The target is the cell division protein SepF from Thermogymnomonas acidicola.

Target sequence: MPLFRRRGQEESQREPRRFIDLNDVKVEDEEERPVSYVRVAEVRRTDDLGRVRDLVHSGNIVIVDCTLVSSDEVVLKRIMDEMRIISRDANGDVAGLSKSLFVLTPQGIKIDRNKIRSQV

Starting nanobody, numbered sequentially along the chain: QVQLVESGGGLVQAGGSLRLSCAASGSTSSIFWMGWYRQAPGKQRDFLAVISDDGGAGYADSVKGRFTISRDNAKNTAYLQMNSLKVEDTAVYYCAAYNFLYISEDYWGQGTQVTVSS

Folding the sequences together gives this model.
Amino acid sequence: MPLFRRRGQEESQREPRRFIDLNDVKVEDEEERPVSYVRVAEVRRTDDLGRVRDLVHSGNIVIVDCTLVSSDEVVLKRIMDEMRIISRDANGDVAGLSKSLFVLTPQGIKIDRNKIRSQV
Amino acid sequence: QVQLVESGGGLVQAGGSLRLSCAASGSTSSIFWMGWYRQAPGKQRDFLAVISDDGGAGYADSVKGRFTISRDNAKNTAYLQMNSLKVEDTAVYYCAAYNFLYISEDYWGQGTQVTVSS
Repeated sequence: MPLFRRRGQEESQREPRRFIDLNDVKVEDEEERPVSYVRVAEVRRTDDLGRVRDLVHSGNIVIVDCTLVSSDEVVLKRIMDEMRIISRDANGDVAGLSKSLFVLTPQGIKIDRNKIRSQV
Repeated sequence: QVQLVESGGGLVQAGGSLRLSCAASGSTSSIFWMGWYRQAPGKQRDFLAVISDDGGAGYADSVKGRFTISRDNAKNTAYLQMNSLKVEDTAVYYCAAYNFLYISEDYWGQGTQVTVSS
């Protein structure tokens, strides 16, 4: 007798996927649509960038918001220097949008520096 | 492409003053920070001062109160006024510039020697 109350269904994908039954064959064929995110990180010191580094290496875009330290030029410079290291190590890209907003991109995503300007 | 040219280095006696200049040319319209660093023989390059395009400035603790960074955006030039110089300030002084859009690349001058004699 089966030990589980219920088997998952294997019919051609008419049903939602189930993750509970060990007897269900769940072919996650796709990761062809892995979810990458754009994330926003509030950063006030270089130690805050550890999580940013992990996100960028996992294929996410991270917007770094340094607004809380925007008047401290030394801290901003240190944060920028660390973001350059993160970008280089991830084979991604990095650019400043303003004094206190930056974008880091993962491998495979480049920042186009030709600004799309407002038309009059 | 940004080119940086430092000037104003030389020999000075302890207690004296020097003013360094760093002129930027080329694609300068997006330079955000300009800064000064120095490197003594056998040591790592040390940060000294940074200034943003709106005039906000920051200093390393080792030079605070003795050095002043300033900038003339019309000339794309940063200055480092160095007062009360000590023998320990002897180094090659480097200018650096940072662009918003090319933050992954920084620009450096060739350096200018400052020698402080006792």

All complexes described here are modeled, and the binding outcomes drawn from them are predictions rather than measurements.

## Step 1: Leu101Phe and Ile103Val

Introducing Leu101Phe and Ile103Val into the binder's CDR3 leaves predicted binding essentially unchanged. Leu101 lies against target Arg113 and forms a backbone hydrogen bond with it, whereas phenylalanine only grazes that area. Val103 retains the isoleucine's contacts with target Met80, Val94, Ala95 and Phe102 and its backbone hydrogen bond to Arg84, against which it now also packs. Losses and gains may offset each other. The starting design remains the template, the best design so far, on which the next substitution is made.

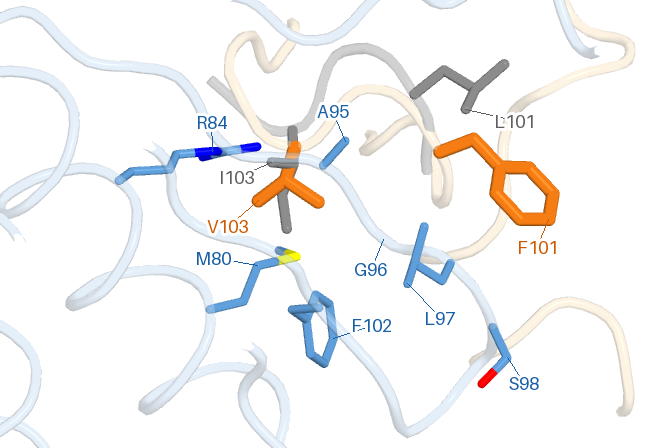
Leu101Phe and Ile103Val near target Met80, Arg84, Ala95 and Phe102, with old side chains gray, new ones orange and target residues blue. The close-ups each come from a single predicted structure, whose polar contacts are dashed; the text goes by what most predictions agree on, which may be fewer bonds.

## Step 2: Phe100Pro

The CDR3 variant Phe100Pro is expected to be a weaker binder and is set aside. Phe100 forms a main-chain hydrogen bond with Gly96, in a target strand, and rests against target Ser98 and Lys99. The variant cannot be placed reliably, but proline lacks an amide hydrogen and restricts the backbone, so it may disrupt this pairing.

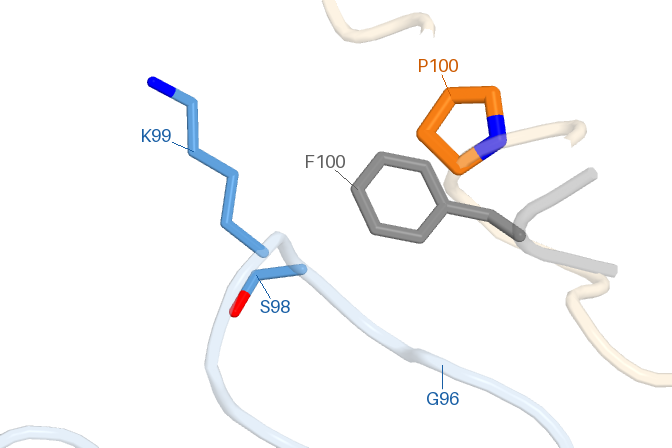
Phe100Pro beside target Gly96, Ser98 and Lys99.

## Step 3: Gly58Asn and Leu101Tyr

Combining Gly58Asn in CDR2 with Leu101Tyr in CDR3 is computed to be unfavorable. In the template, Gly58 skims target Glu73 and Val74, while Leu101 engages target Arg113. Both replacements add bulk, but without a dependable model of the complex, the loss cannot be assigned to either. Neither is kept.

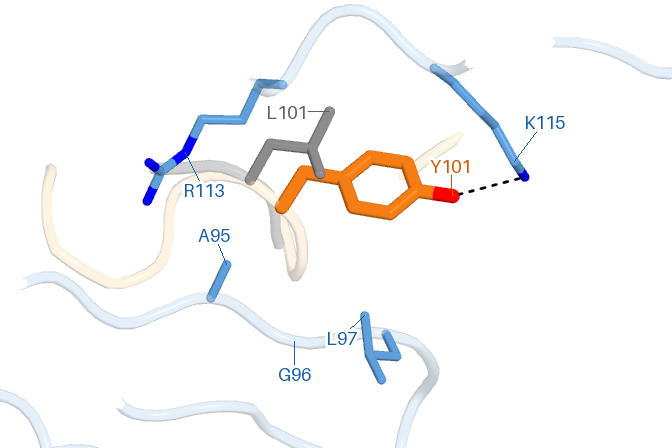
Leu101Tyr with target Ala95, Gly96, Leu97, Arg113 and Lys115.

## Step 4: Gly58Val

With Gly58Val alone, the nanobody is predicted to bind more weakly, so glycine stays. The variant's binding geometry is uncertain. A branched side chain may crowd the target helix at Glu73 and Val74, or CDR2 may need a conformation that glycine adopts more easily. Either explanation could also apply to the asparagine in step 3.

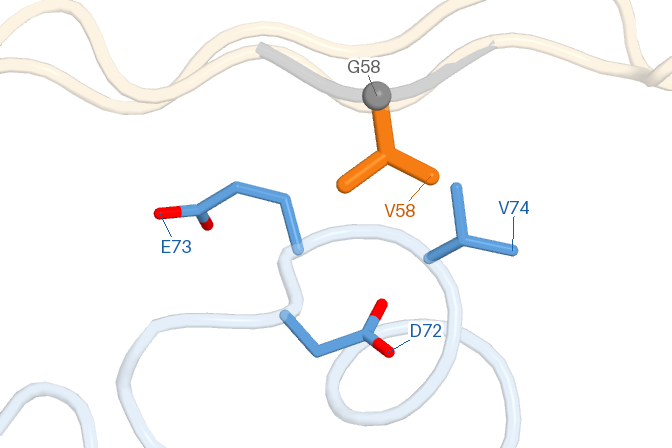
Gly58Val, superimposed on the template's pose, near target Asp72, Glu73 and Val74.

## Step 5: Phe100Leu

Phe100Leu is predicted to make the nanobody bind more tightly, and the variant becomes the template. Leucine preserves the main-chain hydrogen bond to target Gly96, while its packing shifts from target Ser98 and Lys99 to Gly96 and Ser98. A smaller, aliphatic side chain may fit this strand better than a rigid ring. The gain comes even though neighboring binder Leu101 stops packing against target Arg113.

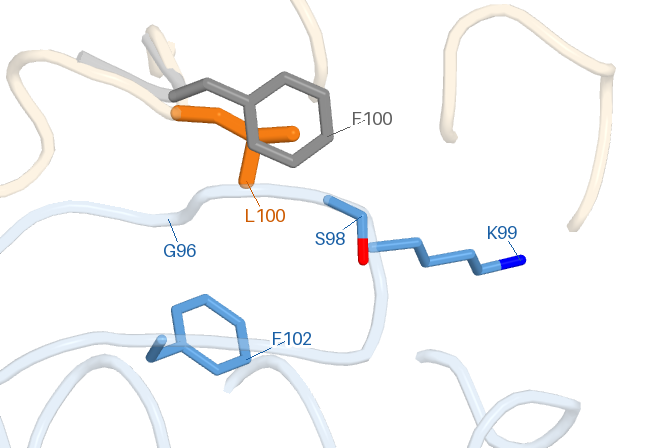
Phe100Leu among target Gly96, Ser98, Lys99 and Phe102.

## Step 6: Val50Asn

By the model, the CDR2 variant Val50Asn is far less likely to bind, and it is dropped. Val50 sits against Glu73 of the target helix. No trustworthy pose emerges with asparagine, whose amide may be costly to bury where valine offers a nonpolar surface.

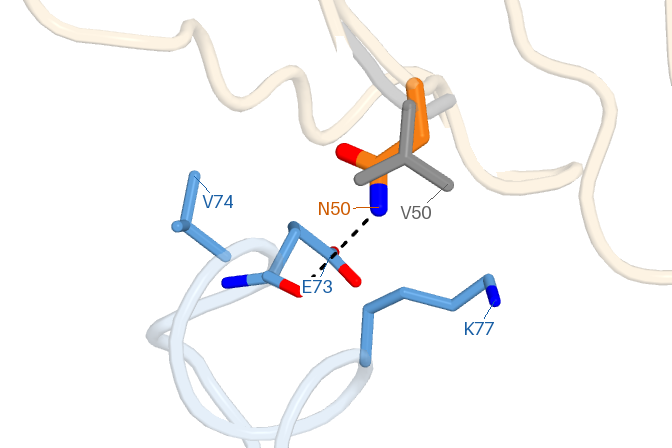
Val50Asn facing target Glu73, Val74 and Lys77.

## Step 7: Glu105Asp

Glu105Asp in CDR3 is computed to be neutral, and the template stands. Neither residue makes a persistent contact with the target, so shortening the side chain while keeping its charge plausibly changes little.

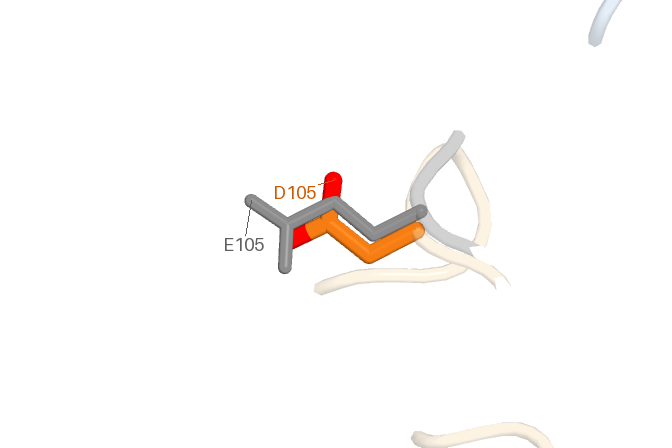
Glu105Asp, with no target residue near enough to show.

## Step 8: Asp106Gln

The CDR3 substitution Asp106Gln is computed to be favorable and is carried forward. Aspartate forms a salt bridge with target Arg84, which glutamine only brushes. Elsewhere, binder Trp33 gains packing against target Lys99, and framework residues Tyr37 and Phe47 against target Lys77. Releasing the salt bridge may let the nanobody settle better across the site, suggesting that an ion pair can be worth less than the overall fit.

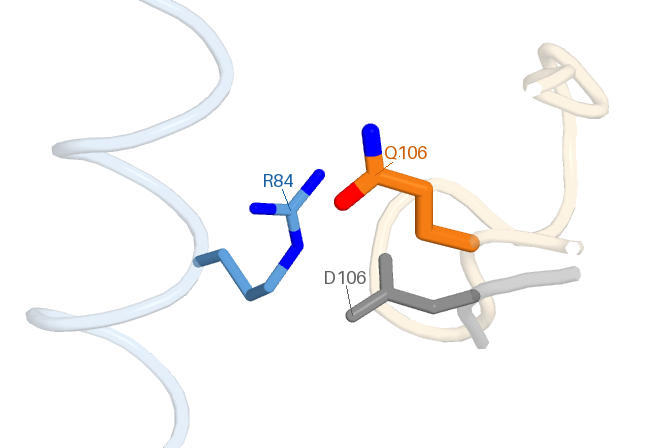
Asp106Gln next to target Arg84.

## Step 9: Phe32Trp and Trp33Tyr

Together, Phe32Trp and Trp33Tyr in CDR1 are expected to give a weaker binder. Trp32 keeps the contact with target Lys99 and reaches target Met80 and Phe102. Tyr33 still hydrogen-bonds to target Glu73 and touches Met80, but loses the tryptophan's packing against Leu76 and Lys99. Binder Asp53 and Tyr98 gain polar contacts with target Lys99 and Arg84, respectively. Losing the broad indole at position 33 may outweigh these additions, although the substitutions are not tested separately. Both are discarded.

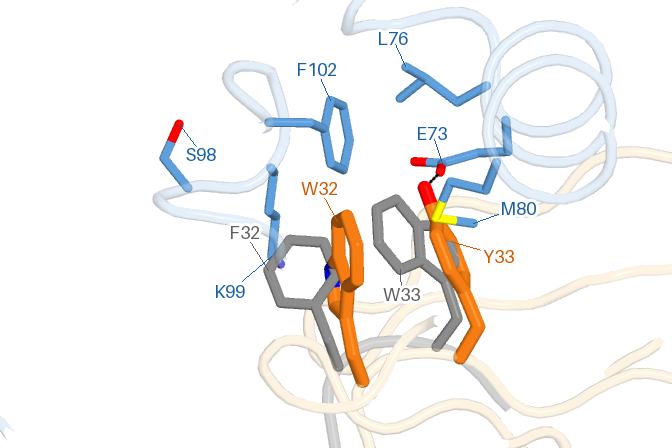
Phe32Trp and Trp33Tyr with target Glu73, Leu76, Met80, Lys99 and Phe102.

## Step 10: Phe32Ala and Ile103Leu

The variant carrying Phe32Ala and Ile103Leu is expected to be a stronger binder and becomes the template. Alanine gives up most of the ring's contact with target Lys99, which now forms a salt bridge with binder Asp53. Leu103 retains the backbone hydrogen bond to target Arg84 and the hydrophobic contacts with Met80, Val94 and Phe102, though not Ala95. Binder Trp33 and Tyr98 lose some packing against the helix. The benefit could reflect better access to the lysine, a better fit of leucine, or both.

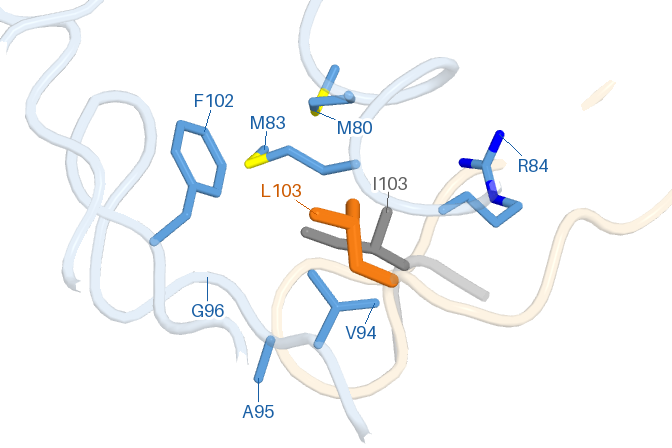
Ile103Leu among target Met80, Arg84, Val94, Ala95 and Phe102.

## Step 11: Leu100Phe

The reversion Leu100Phe is computed to be strongly unfavorable, so leucine is retained. Local contacts do not explain this, since both residues hydrogen-bond to target Gly96 and pack against Gly96, Ser98 and Lys99. Farther away, binder Trp33 and Tyr98 regain their helix contacts, while Asp53 loses its salt bridge to target Lys99 and Gln106 its packing against target Arg84. The ring may shift how the binder sits, and the preference agrees with step 5.

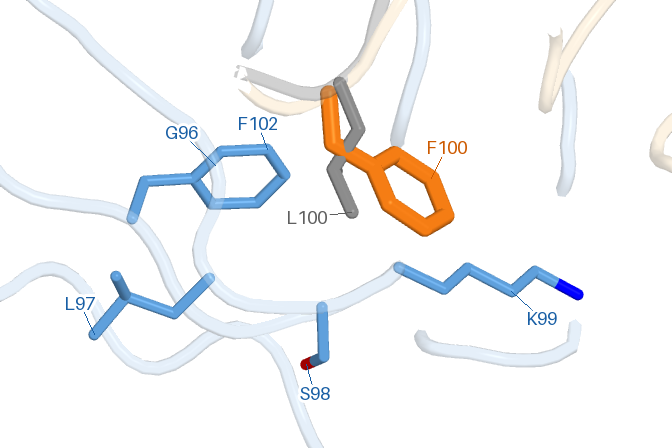
Leu100Phe alongside target Gly96, Ser98, Lys99 and Phe102.

## Step 12: Tyr102Thr

With Tyr102Thr in CDR3, the nanobody is predicted to bind much more weakly, and tyrosine stays. Binder Tyr102 packs against Arg113 in a target loop, which threonine scarcely reaches. An aromatic ring offers arginine a broad surface that a short, branched side chain probably cannot replace.

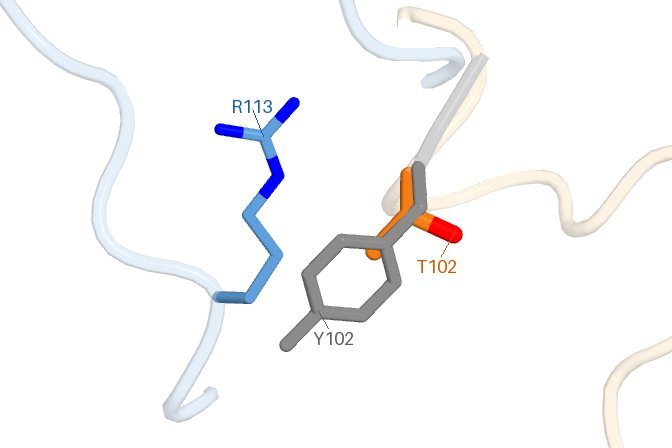
Tyr102Thr opposite target Arg113.

## Step 13: Glu105Lys

The charge reversal Glu105Lys leaves the nanobody about as likely to bind, by the model. Unlike glutamate, lysine makes a glancing contact with target Arg84. Binder Tyr98 and Gln106 gain hydrogen bonds to target Asp81 and Arg84, respectively, but these bring no evident benefit, and the template is unchanged.

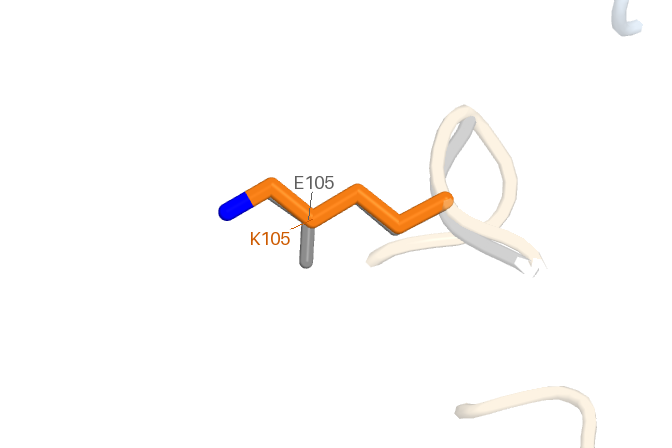
Glu105Lys, with no target residue close enough to be drawn.

## Step 14: Asn99Asp and Tyr102Arg

The CDR3 pair Asn99Asp and Tyr102Arg is computed to be roughly neutral and is not adopted. Binder position 99 has no lasting target contact in either form. Arg102 only lightly touches target Val94 and Arg113, giving up the tyrosine's packing. Given step 12, either arginine is better tolerated than threonine or Asp99 compensates for the loss.

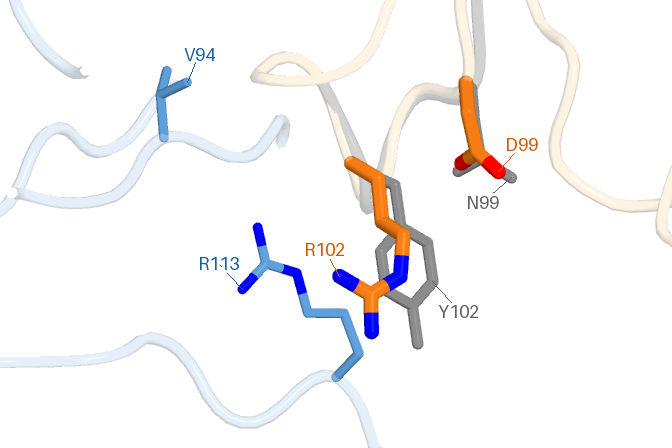
Asn99Asp and Tyr102Arg with target Val94 and Arg113.

## Step 15: Gly58Lys and Tyr59Ile

Gly58Lys with Tyr59Ile in CDR2 is expected to produce a far weaker binder, and neither is retained. In the template, both positions lie at the edge of target Val74, with Gly58 also near Glu73. The variant has no reliable modeled placement. Its outcome fits the earlier losses on replacing Gly58, although removing Tyr59 may contribute.

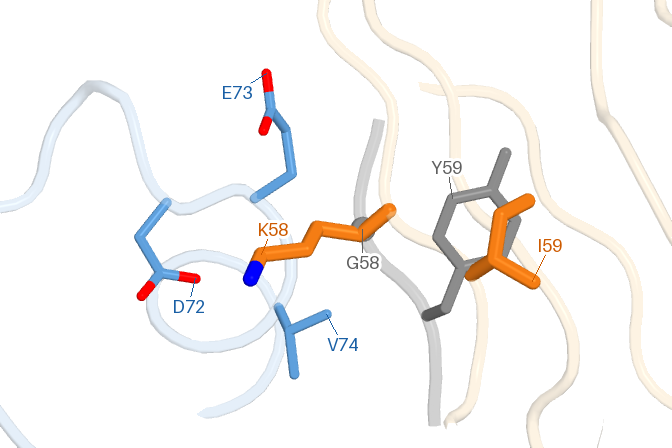
Gly58Lys and Tyr59Ile near target Asp72, Glu73 and Val74.

## Step 16: Asn99Asp and Glu105Lys

When Asn99Asp is paired with Glu105Lys, the nanobody is predicted to bind more tightly, and both enter the template. Neither original residue holds a steady target contact; Asp99 still has none, and Lys105 merely grazes target Arg84. Binder Gln106 gains a hydrogen bond to that arginine, Ala32 packs against target Lys99, and Tyr98 replaces Tyr37 in packing against target Lys77. The effect seems indirect, perhaps through the opposite charges shaping CDR3. Glu105Lys alone is neutral, but Asn99Asp is never tested alone, so cooperation remains an inference.

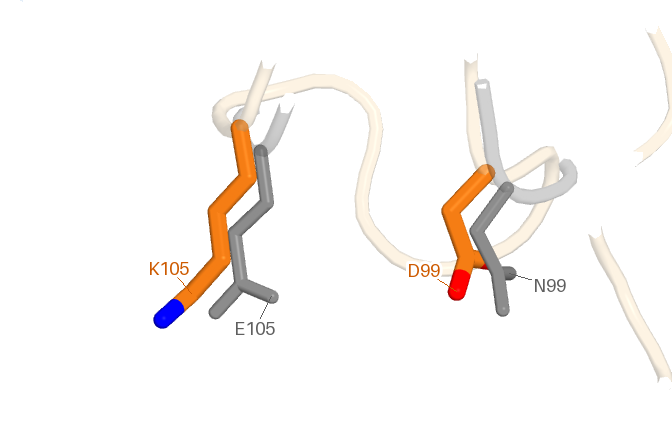
Asn99Asp and Glu105Lys, with no target residue within drawing range.

## Step 17: Leu100Val and Leu103Lys

Leu100Val and Leu103Lys together make binding far less likely, by the model, and both leucines stay. In the template, Leu100 lies along target Gly96 and Ser98, and Leu103 covers target Val94, Ala95 and Phe102. The variant cannot be positioned with confidence. Burying a charge on this hydrophobic patch is probably costly, but valine's branching near the backbone could also disturb the fit.

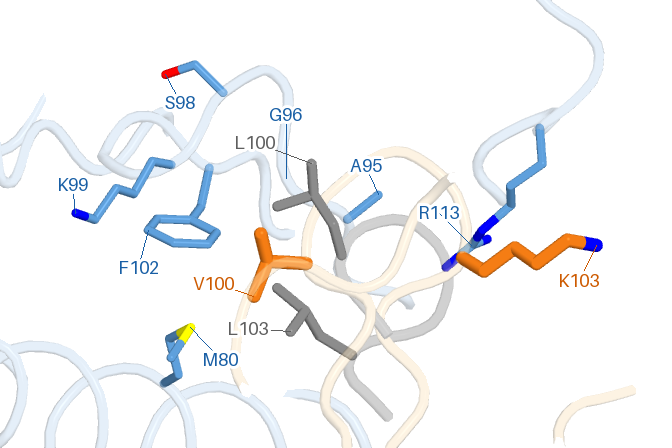
Leu100Val and Leu103Lys with target Met80, Ala95, Gly96, Ser98 and Phe102.

## Step 18: Leu101Ile and Ser104Asp

The CDR3 variant with Leu101Ile and Ser104Asp is predicted to bind about as tightly as the template, which it does not replace. Ile101 keeps the backbone hydrogen bond to target Arg113 and adds packing there. Where serine makes only marginal contacts, Asp104 forms a main-chain hydrogen bond with target Val94 and a salt bridge with Arg113. It also approaches target Asp93, and repulsion between these acids may cancel the gains.

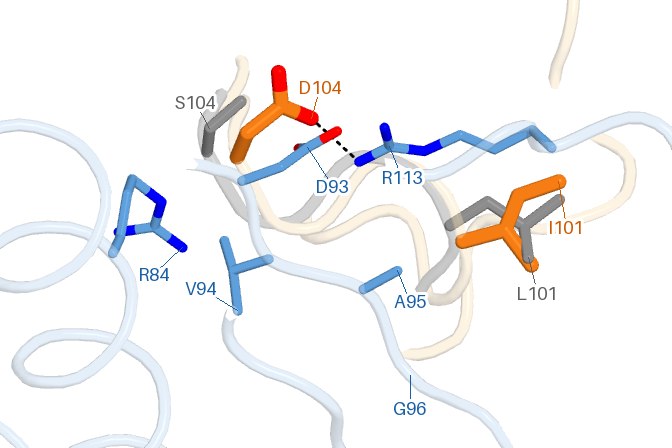
Leu101Ile and Ser104Asp near target Arg84, Asp93, Val94 and Arg113.

## The resulting design and the target's preferences

The best design is the template from step 16, which carries Phe32Ala, Asn99Asp, Phe100Leu, Ile103Leu, Glu105Lys and Asp106Gln. It is expected to be a far stronger binder than the starting nanobody, and its interface is modeled with confidence.

Final sequence: QVQLVESGGGLVQAGGSLRLSCAASGSTSSIAWMGWYRQAPGKQRDFLAVISDDGGAGYADSVKGRFTISRDNAKNTAYLQMNSLKVEDTAVYYCAAYDLLYLSKQYWGQGTQVTVSS

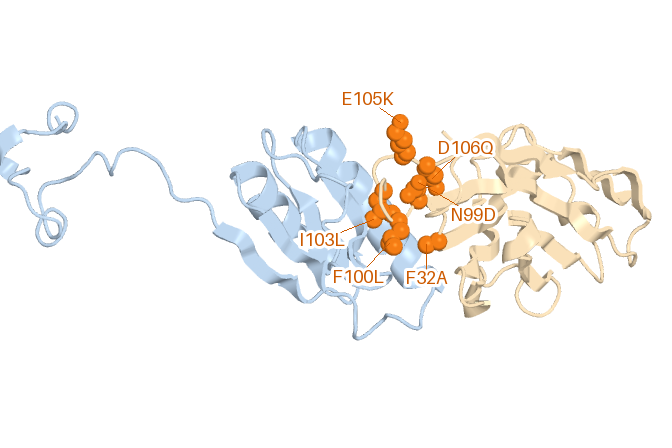
The final complex, with the target pale blue, the binder pale orange and side chains that differ from the start as orange spheres.

The predictions favor a CDR3 that combines backbone hydrogen bonds with aliphatic packing on the target strands. Binder position 100 pairs with target Gly96 and prefers leucine to phenylalanine. Position 103 suits a nonpolar side chain against target Val94, Ala95 and Phe102. Target Arg113 is held by a backbone hydrogen bond with Leu101 and by the large side chain of binder Tyr102. Beside target Arg84, neutral Gln106 is preferred to aspartate, while binder Asp99 and Lys105 are favored together despite little direct contact.

On the target helix, the modeled interface rests on binder Trp33, Val50 and Ser52 around Glu73, and on Tyr37, Phe47 and Tyr98 around Lys77. Of these, only positions 33 and 50 are varied, and the results are consistent with keeping a broad aromatic and a compact nonpolar residue, respectively. Target Lys99 is met by the binder's acidic Asp53 and Asp54, alongside the small Ala32.

The predictions disfavor proline at binder position 100, asparagine at 50, threonine at 102, replacement of Gly58 and, less certainly, a charge at 103. Added hydrogen bonds and salt bridges do not reliably help, and appear worthwhile only when the surrounding fit and charges suit them.